Q: A helical protein surface crowded with aspartates and glutamates poses a chemical problem: its charges are comfortable in water, and a binder must compensate for any it buries. The site here belongs to a bacterial DUF2695 domain-containing protein, and the binder is a nanobody.

Target: MDEKQRKKELKKQLQLEQQRKFEESLPMSREQFIHLFDELDGCLEEQGCNHTNTLTVRILDDMKVTNKEEVIEWLREHGGYCDCEVLWNVEECFE

Starting nanobody: DVQLVESGGGLVQAGGSLRLSCAASGFTFSETTMYWGRQAPGKGREWVSGIYAKKGGTAYASSVKGRFTISRDNAKNTLYLQMNNLKPEDTALYYCARQITYPVGRRNQRIRHWGQGTQVTVSS

Modelled complex:
Amino acid sequence: MDEKQRKKELKKQLQLEQQRKFEESLPMSREQFIHLFDELDGCLEEQGCNHTNTLTVRILDDMKVTNKEEVIEWLREHGGYCDCEVLWNVEECFE
Amino acid sequence: DVQLVESGGGLVQAGGSLRLSCAASGFTFSETTMYWGRQAPGKGREWVSGIYAKKGGTAYASSVKGRFTISRDNAKNTLYLQMNNLKPEDTALYYCARQITYPVGRRNQRIRHWGQGTQVTVSS
Repeated sequence: MDEKQRKKELKKQLQLEQQRKFEESLPMSREQFIHLFDELDGCLEEQGCNHTNTLTVRILDDMKVTNKEEVIEWLREHGGYCDCEVLWNVEECFE
Repeated sequence: DVQLVESGGGLVQAGGSLRLSCAASGFTFSETTMYWGRQAPGKGREWVSGIYAKKGGTAYASSVKGRFTISRDNAKNTLYLQMNNLKPEDTALYYCARQITYPVGRRNQRIRHWGQGTQVTVSS
């Protein structure tokens, strides 16, 4: 196995481990995240973004999410500081 | 064929301004949510600004709010980004994108089509 092929294999293994860690890190289900993103898209289309997370908090409340603070912190760790960043930065992590 | 062609990039001193354009074709621009993203060397792509088709709502990443202004001209099928008070950390390849939303089962899928990008370089 040459050096180039070994480096390629190691990068692939790192990718798979990072994907596994991402899935294990989720503070709520993927279905709950999809619902959040769908609702944000609709709300932002009507109102725009005021550079806060008020829509995200409201949507999480409507969903009866009990660990909102954990979800909000997780979003910030993944680039979602405001409602529009949640939609356009964080959703890309789920691809 | 859908095409998104960015232009207006260049080299500019810190504190300066640039205006980017994105010429769009192959889809109904006036009904499509559009946005700008950027990718700095050695970093992942980040969202910069977006503009919705309905009511024209706009949004900005925290790092550019107050300095950048997104706009659209539906008659010309063109998206714009006015960038003021540029900083060296704004140096990146800037892409325009369109968003397509359609149902897949019980959820919506949002697909993003990106242009080729235009380089913005901000010197100290």

How should I read the comparisons?

A: All structures and binding effects here are computed, not measured in a laboratory. Each design is compared with its parent, the best design so far. Numbering runs sequentially along each chain, without an antibody scheme.

Q: Characterise the effect of R112K, in CDR3.

A: Neutral: predicted binding is essentially unaltered. R112 forms a salt bridge with target E91 and hydrogen-bonds to the backbone of target L87. Lysine pairs with target E92 instead, suggesting that another cation can serve. The parent stays.

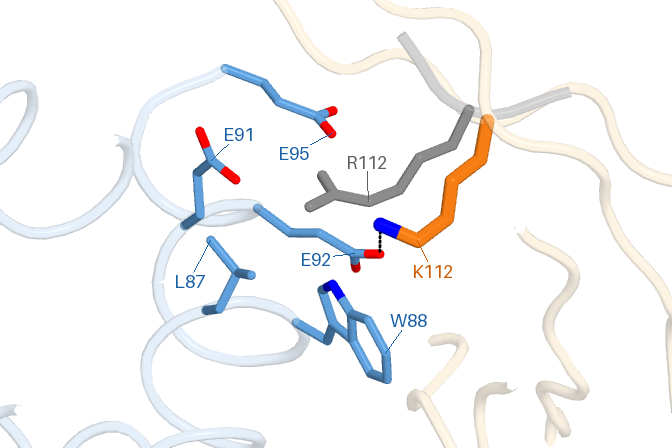
R112K, with the old side chain gray, the new one orange, and target L87, W88, E91, E92 and E95 blue. Only one of the repeated predictions is pictured each time, with dashes for its possible hydrogen bonds; the text counts only contacts that most of the models share.

Q: Could R112N boost affinity?

A: No, it is predicted to reduce binding. Asparagine is short and uncharged, so it cannot replace the salt bridge to target E91. This design has no reliably modelled placement, leaving its contacts unknown.

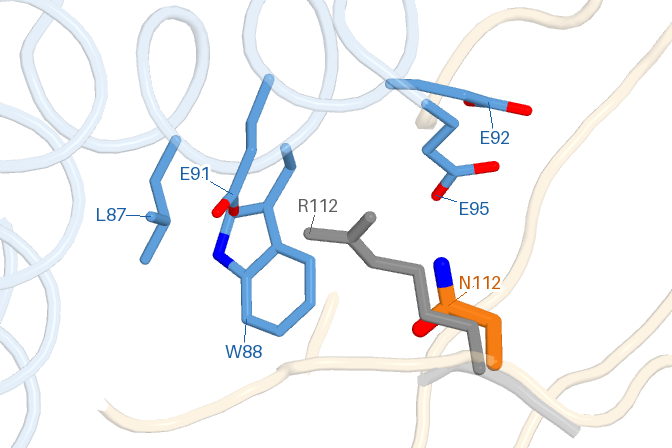
R112N beside target L87, E91 and E92.

Q: How does Y35E in CDR1, together with R112L, look for binding?

A: Very poor; predicted binding deteriorates sharply. The edits remove a ring lying against target W88 and a cation paired with target E91. No dependable complex emerges, and neither edit can be blamed alone.

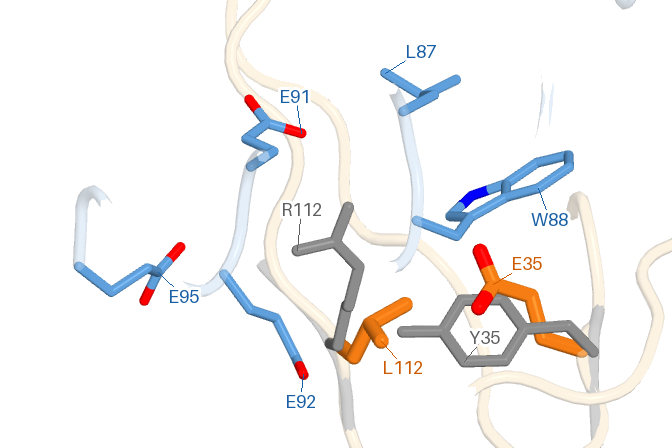
R112L and Y35E, overlaid on the parent's pose, with target L87, W88 and E91.

Q: Does binding get worse or better with N108V, in CDR3?

A: Most likely neither, by prediction. N108 rests against target D38 and hydrogen-bonds to it through the binder's backbone. Valine only grazes D38, so that contact seems dispensable in this parent, which is retained.

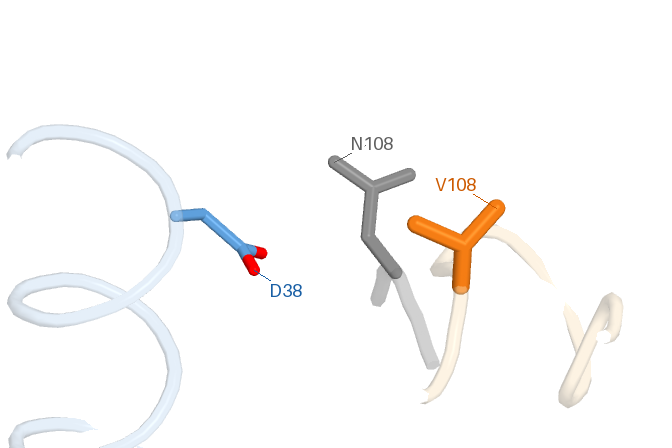
N108V next to target D38.

Q: Evaluate Y52R in CDR2 plus I111R in CDR3 against the parent.

A: The pair is predicted to outperform it, and both edits carry forward. Y52 hydrogen-bonds to target D41 and lies against L44, E45 and W88. R52 gives up W88 but forms salt bridges with D41 and E45. R111 reaches target E95, whereas isoleucine has no lasting contact. Nearby, binder R107 gains a hydrogen bond to target H35. Added positive charge plausibly suits this acidic surface, but the comparison cannot divide the credit.

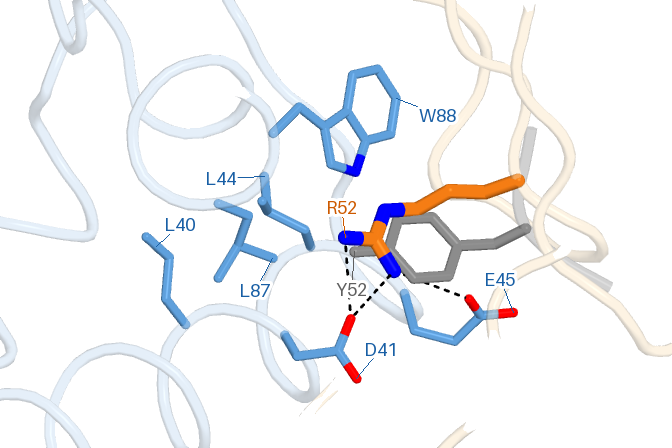
Y52R among target D41, L44, E45 and W88.

Q: Characterise the effect of A53R in CDR2 with R110W in CDR3.

A: Strongly unfavourable: predicted binding suffers badly. A53 only brushes target E45, but R110 forms salt bridges with target D38, D41 and E91, which tryptophan cannot do. Losing them is a plausible cause, although the edits come together and the new arrangement is uncertain.

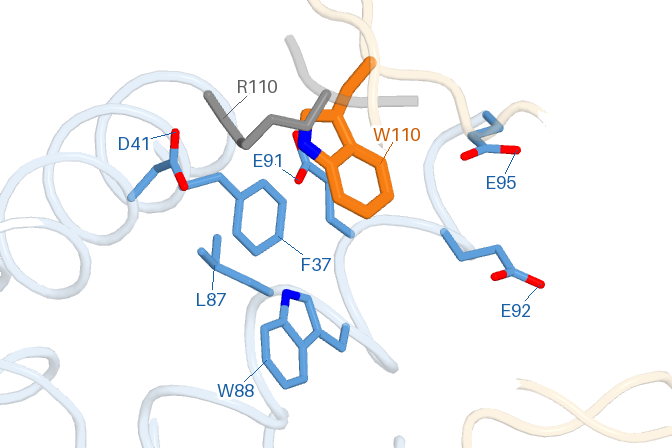
R110W, overlaid on the parent's pose, with target F37, D41 and E91.

Q: Could N108T strengthen binding?

A: No, it is expected to weaken it greatly. The backbone hydrogen bond to target D38 gives way to a glancing contact. Hydrogen bonds from binder Y35 to target W88 and binder R107 to target H35 also disappear, so the effect may spread beyond the edited residue.

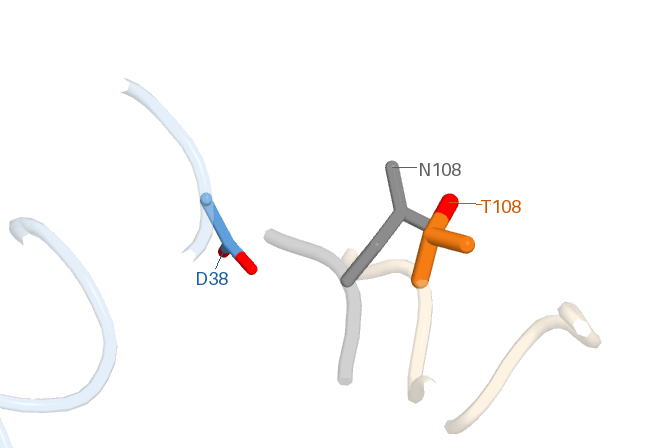
N108T next to target D38.

Q: How does A59G in CDR2, combined with R110Q, look?

A: Very poor; computed binding falls steeply, with no trustworthy placement. Glycine removes the methyl group that meets target C84 and W88, while glutamine lacks the charge that pairs with target D38, D41 and E91. Either loss could contribute.

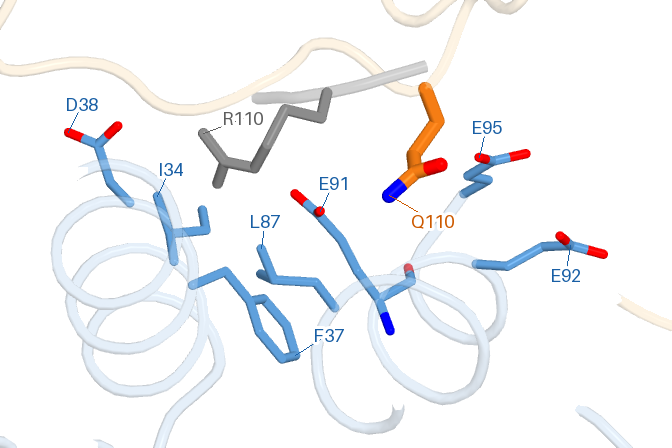
R110Q, overlaid on the parent's pose, with target F37, D38 and E91.

Q: Is binding worse or better with N108E?

A: Worse, the prediction says. The backbone hydrogen bond to target D38 goes, and glutamate finds no stable partner. Binder R107 also loses contacts with target H35 and D38. Charge repulsion may contribute, though it cannot explain the result with uncharged threonine.

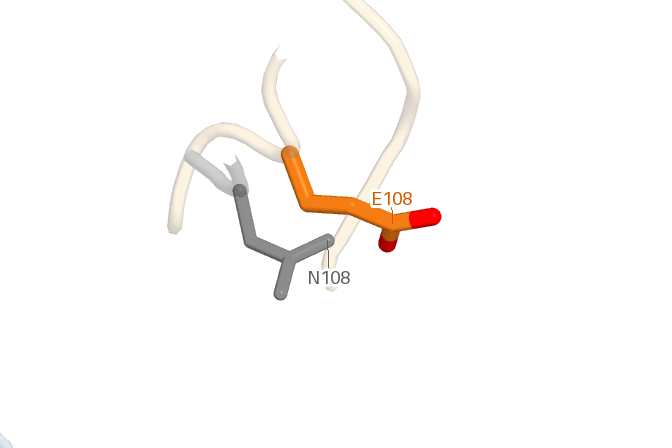
N108E, with the parent overlaid on the new pose and no target residue close enough to draw.

Q: Evaluate R112N in the present parent.

A: It is predicted to underperform by a wide margin. Here R112 pairs with target E92 and hydrogen-bonds to the backbone of target W88. Asparagine again yields no reliable complex, consistent with a need for reach and positive charge.

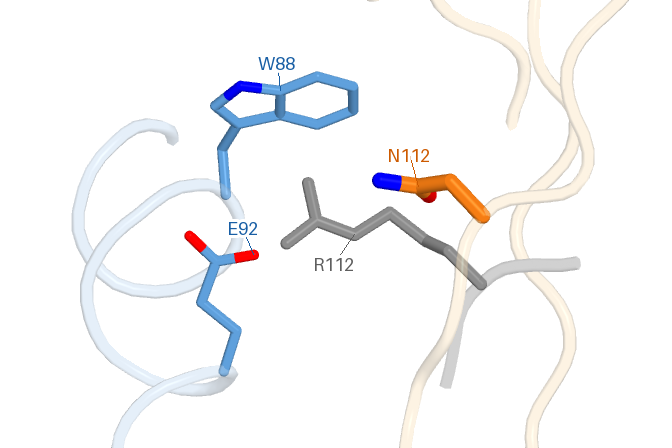
R112N beside target W88 and E92.

Q: Characterise the effect of R52Y.

A: Favourable: predicted binding improves, and this becomes the parent. Tyrosine trades the salt bridges to target D41 and E45 for hydrogen bonds to D41's side chain and backbone. It keeps the packing against target L44 and E45 and regains W88, so a ring apparently suits this patch better than a charge. Only I111R now differs from the start, which points to it as the source of the earlier gain.

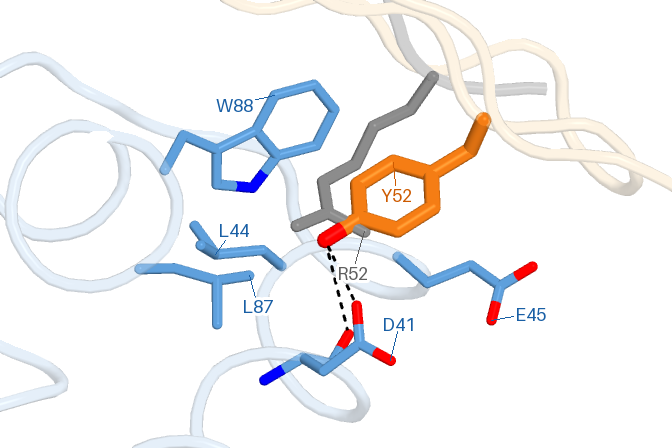
R52Y among target D41, L44, E45 and W88.

Q: Could Y52N boost affinity?

A: No, a large loss is predicted, and the binder cannot be placed with confidence. Asparagine can form hydrogen bonds, but is probably too small and polar to cover target L44 and W88 as tyrosine does.

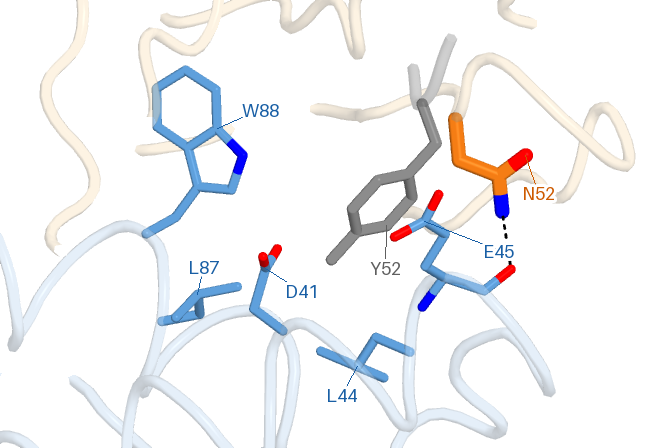
Y52N among target D41, L44, E45 and W88.

Q: How does Y52F look for binding?

A: Unremarkable, with predicted binding about unchanged. Phenylalanine loses the hydrogen bonds to target D41 yet still sits against L44, E45 and W88. This suggests that the ring matters more than the hydroxyl. The parent keeps tyrosine.

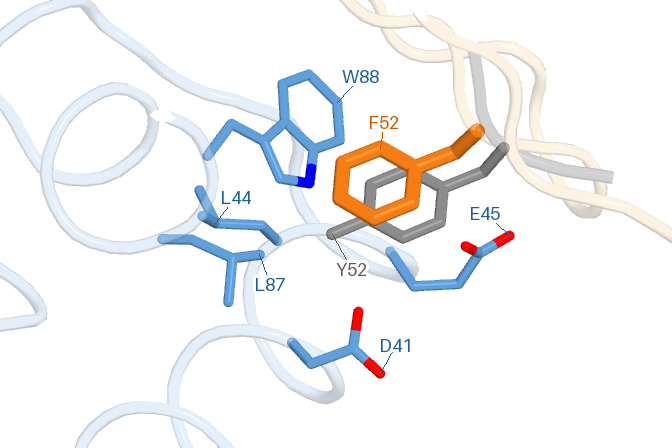
Y52F among target D41, L44, E45 and W88.

Q: Does binding get worse or better with R112Y?

A: Worse, as modelled. In this parent, R112 contacts target W88 and forms a salt bridge with target E95. Tyrosine holds no consistent contact, the binder shifts, and its framework residue W47 loses contacts with target C84, E85 and N89. Bulk seems no substitute for charge.

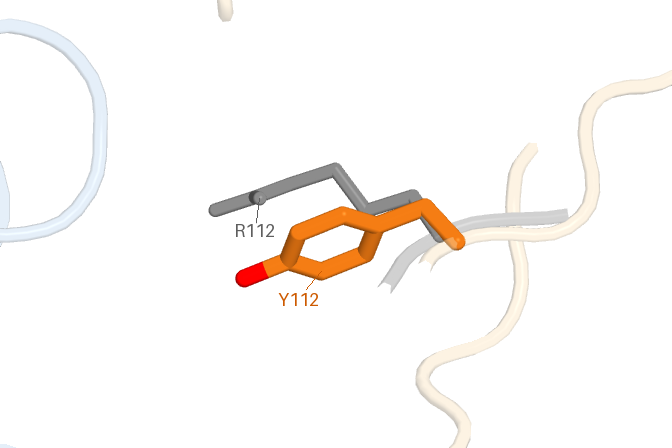
R112Y, with the parent overlaid on the new pose and no target residue close enough to draw.

Q: Evaluate how N108I compares with the parent.

A: It is expected to underperform. Both residues only skim target D38 here, so their direct contacts explain little. Elsewhere, binder R107 parts from target H35, and binder Y52 loses its hydrogen bond to the backbone of target D41.

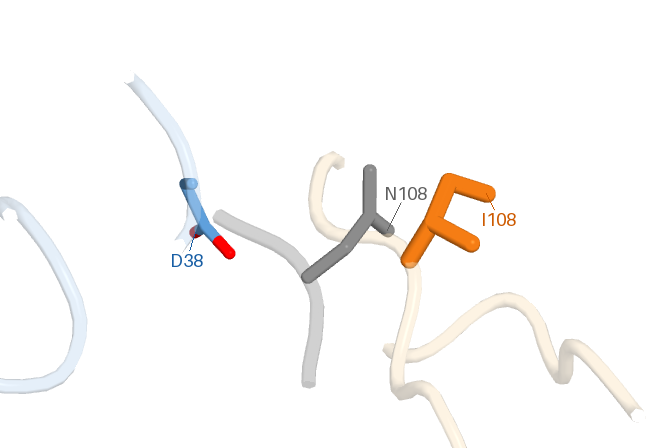
N108I next to target D38.

Q: Characterise the effect of K55E, in CDR2.

A: Strongly unfavourable: predicted binding drops sharply. K55 forms a salt bridge with target E46, whereas glutamate finds no lasting partner and is probably repelled. Binder Y52 also loses its hydrogen bonds to target D41.

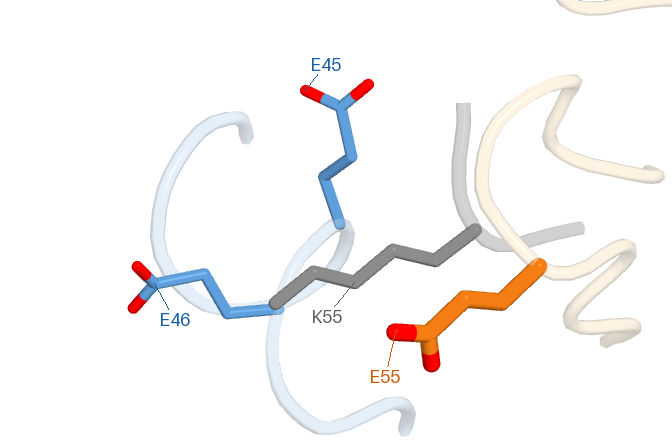
K55E beside target E45 and E46.

Q: Could G57H, also in CDR2, strengthen binding?

A: Yes, it is predicted to, and the edit carries forward. Glycine has no side chain and makes no sustained contact. Histidine hydrogen-bonds to the backbone of target E46 and settles against Q47 and G48, where the target's helix gives way to a loop. The gain plausibly comes from this extension of the interface.

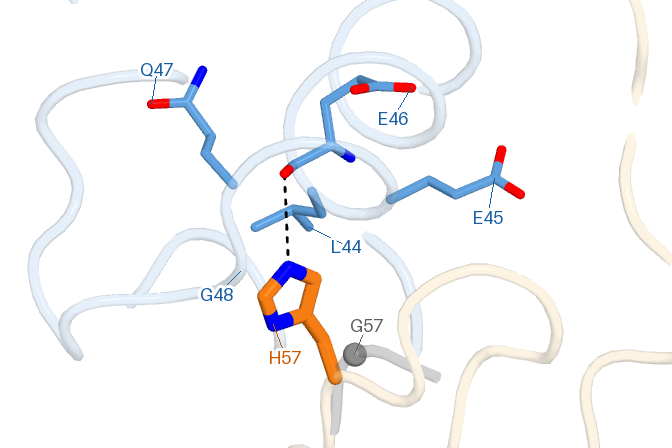
G57H beside target E46, Q47 and G48.

Q: How does N108R look for binding?

A: Poor; modelled binding deteriorates. The backbone hydrogen bond to target D38 is lost, arginine makes no stable contact, and binder R107 again leaves target H35. Positive charge apparently does not help everywhere, even near an acidic surface.

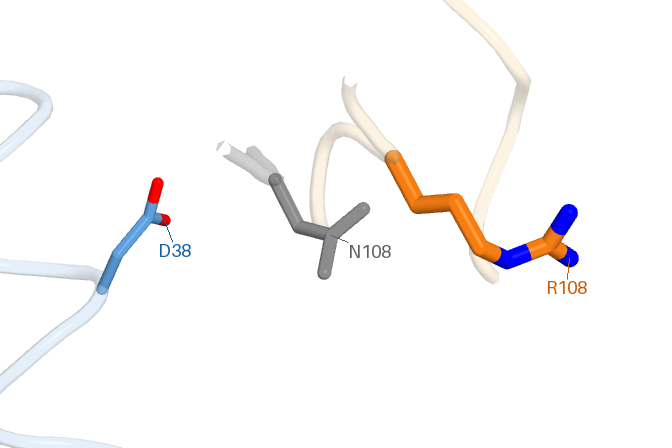
N108R next to target D38.

Q: Is binding worse or better with R107G, in CDR3?

A: Most likely neither, by prediction, so the parent stays. R107 touches target I34, hydrogen-bonds to H35 and forms salt bridges with D38 and E39, while glycine merely grazes I34 and D38. The contacts do not explain this tolerance, which also cautions against blaming the position 108 results on lost R107 contacts.

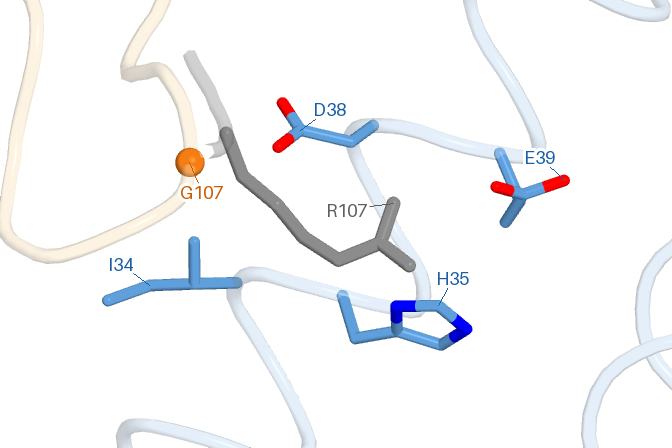
R107G beside target I34, H35, D38 and E39.

Q: Which design is best overall?

A: The one carrying G57H and I111R. Its predicted binding is far better than the start's, with moderate confidence in the modelled interface.

Its sequence: DVQLVESGGGLVQAGGSLRLSCAASGFTFSETTMYWGRQAPGKGREWVSGIYAKKGHTAYASSVKGRFTISRDNAKNTLYLQMNNLKPEDTALYYCARQITYPVGRRNQRRRHWGQGTQVTVSS

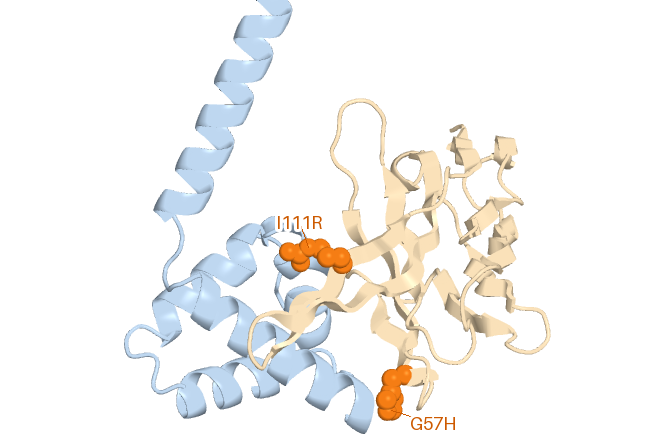
The whole final complex, with the target pale blue, the binder pale orange, and the G57H and I111R side chains as orange spheres.

Q: What does this target want from a binder?

A: The predictions favour well-placed cations around aromatic packing. On the binder, that means K55 for target E46, R111 near target E95, and arginine at 112, where lysine also serves in the starting design. R110 appears central, pairing with target D38, D41 and E91, though it is only ever edited alongside another residue.

Binder position 52 favours tyrosine or phenylalanine against target L44 and W88, and histidine at 57 adds contact at the helix end. Binder Y35, W47 and A59 also meet target W88, but their individual contributions are untested.

The predictions argue against an acid at binder position 55, an uncharged residue at 112, and giving up the ring at 52. Binder N108 is best left alone, since only valine is tolerated, and that in the starting design. By contrast, binder R107 seems dispensable despite its extensive contacts.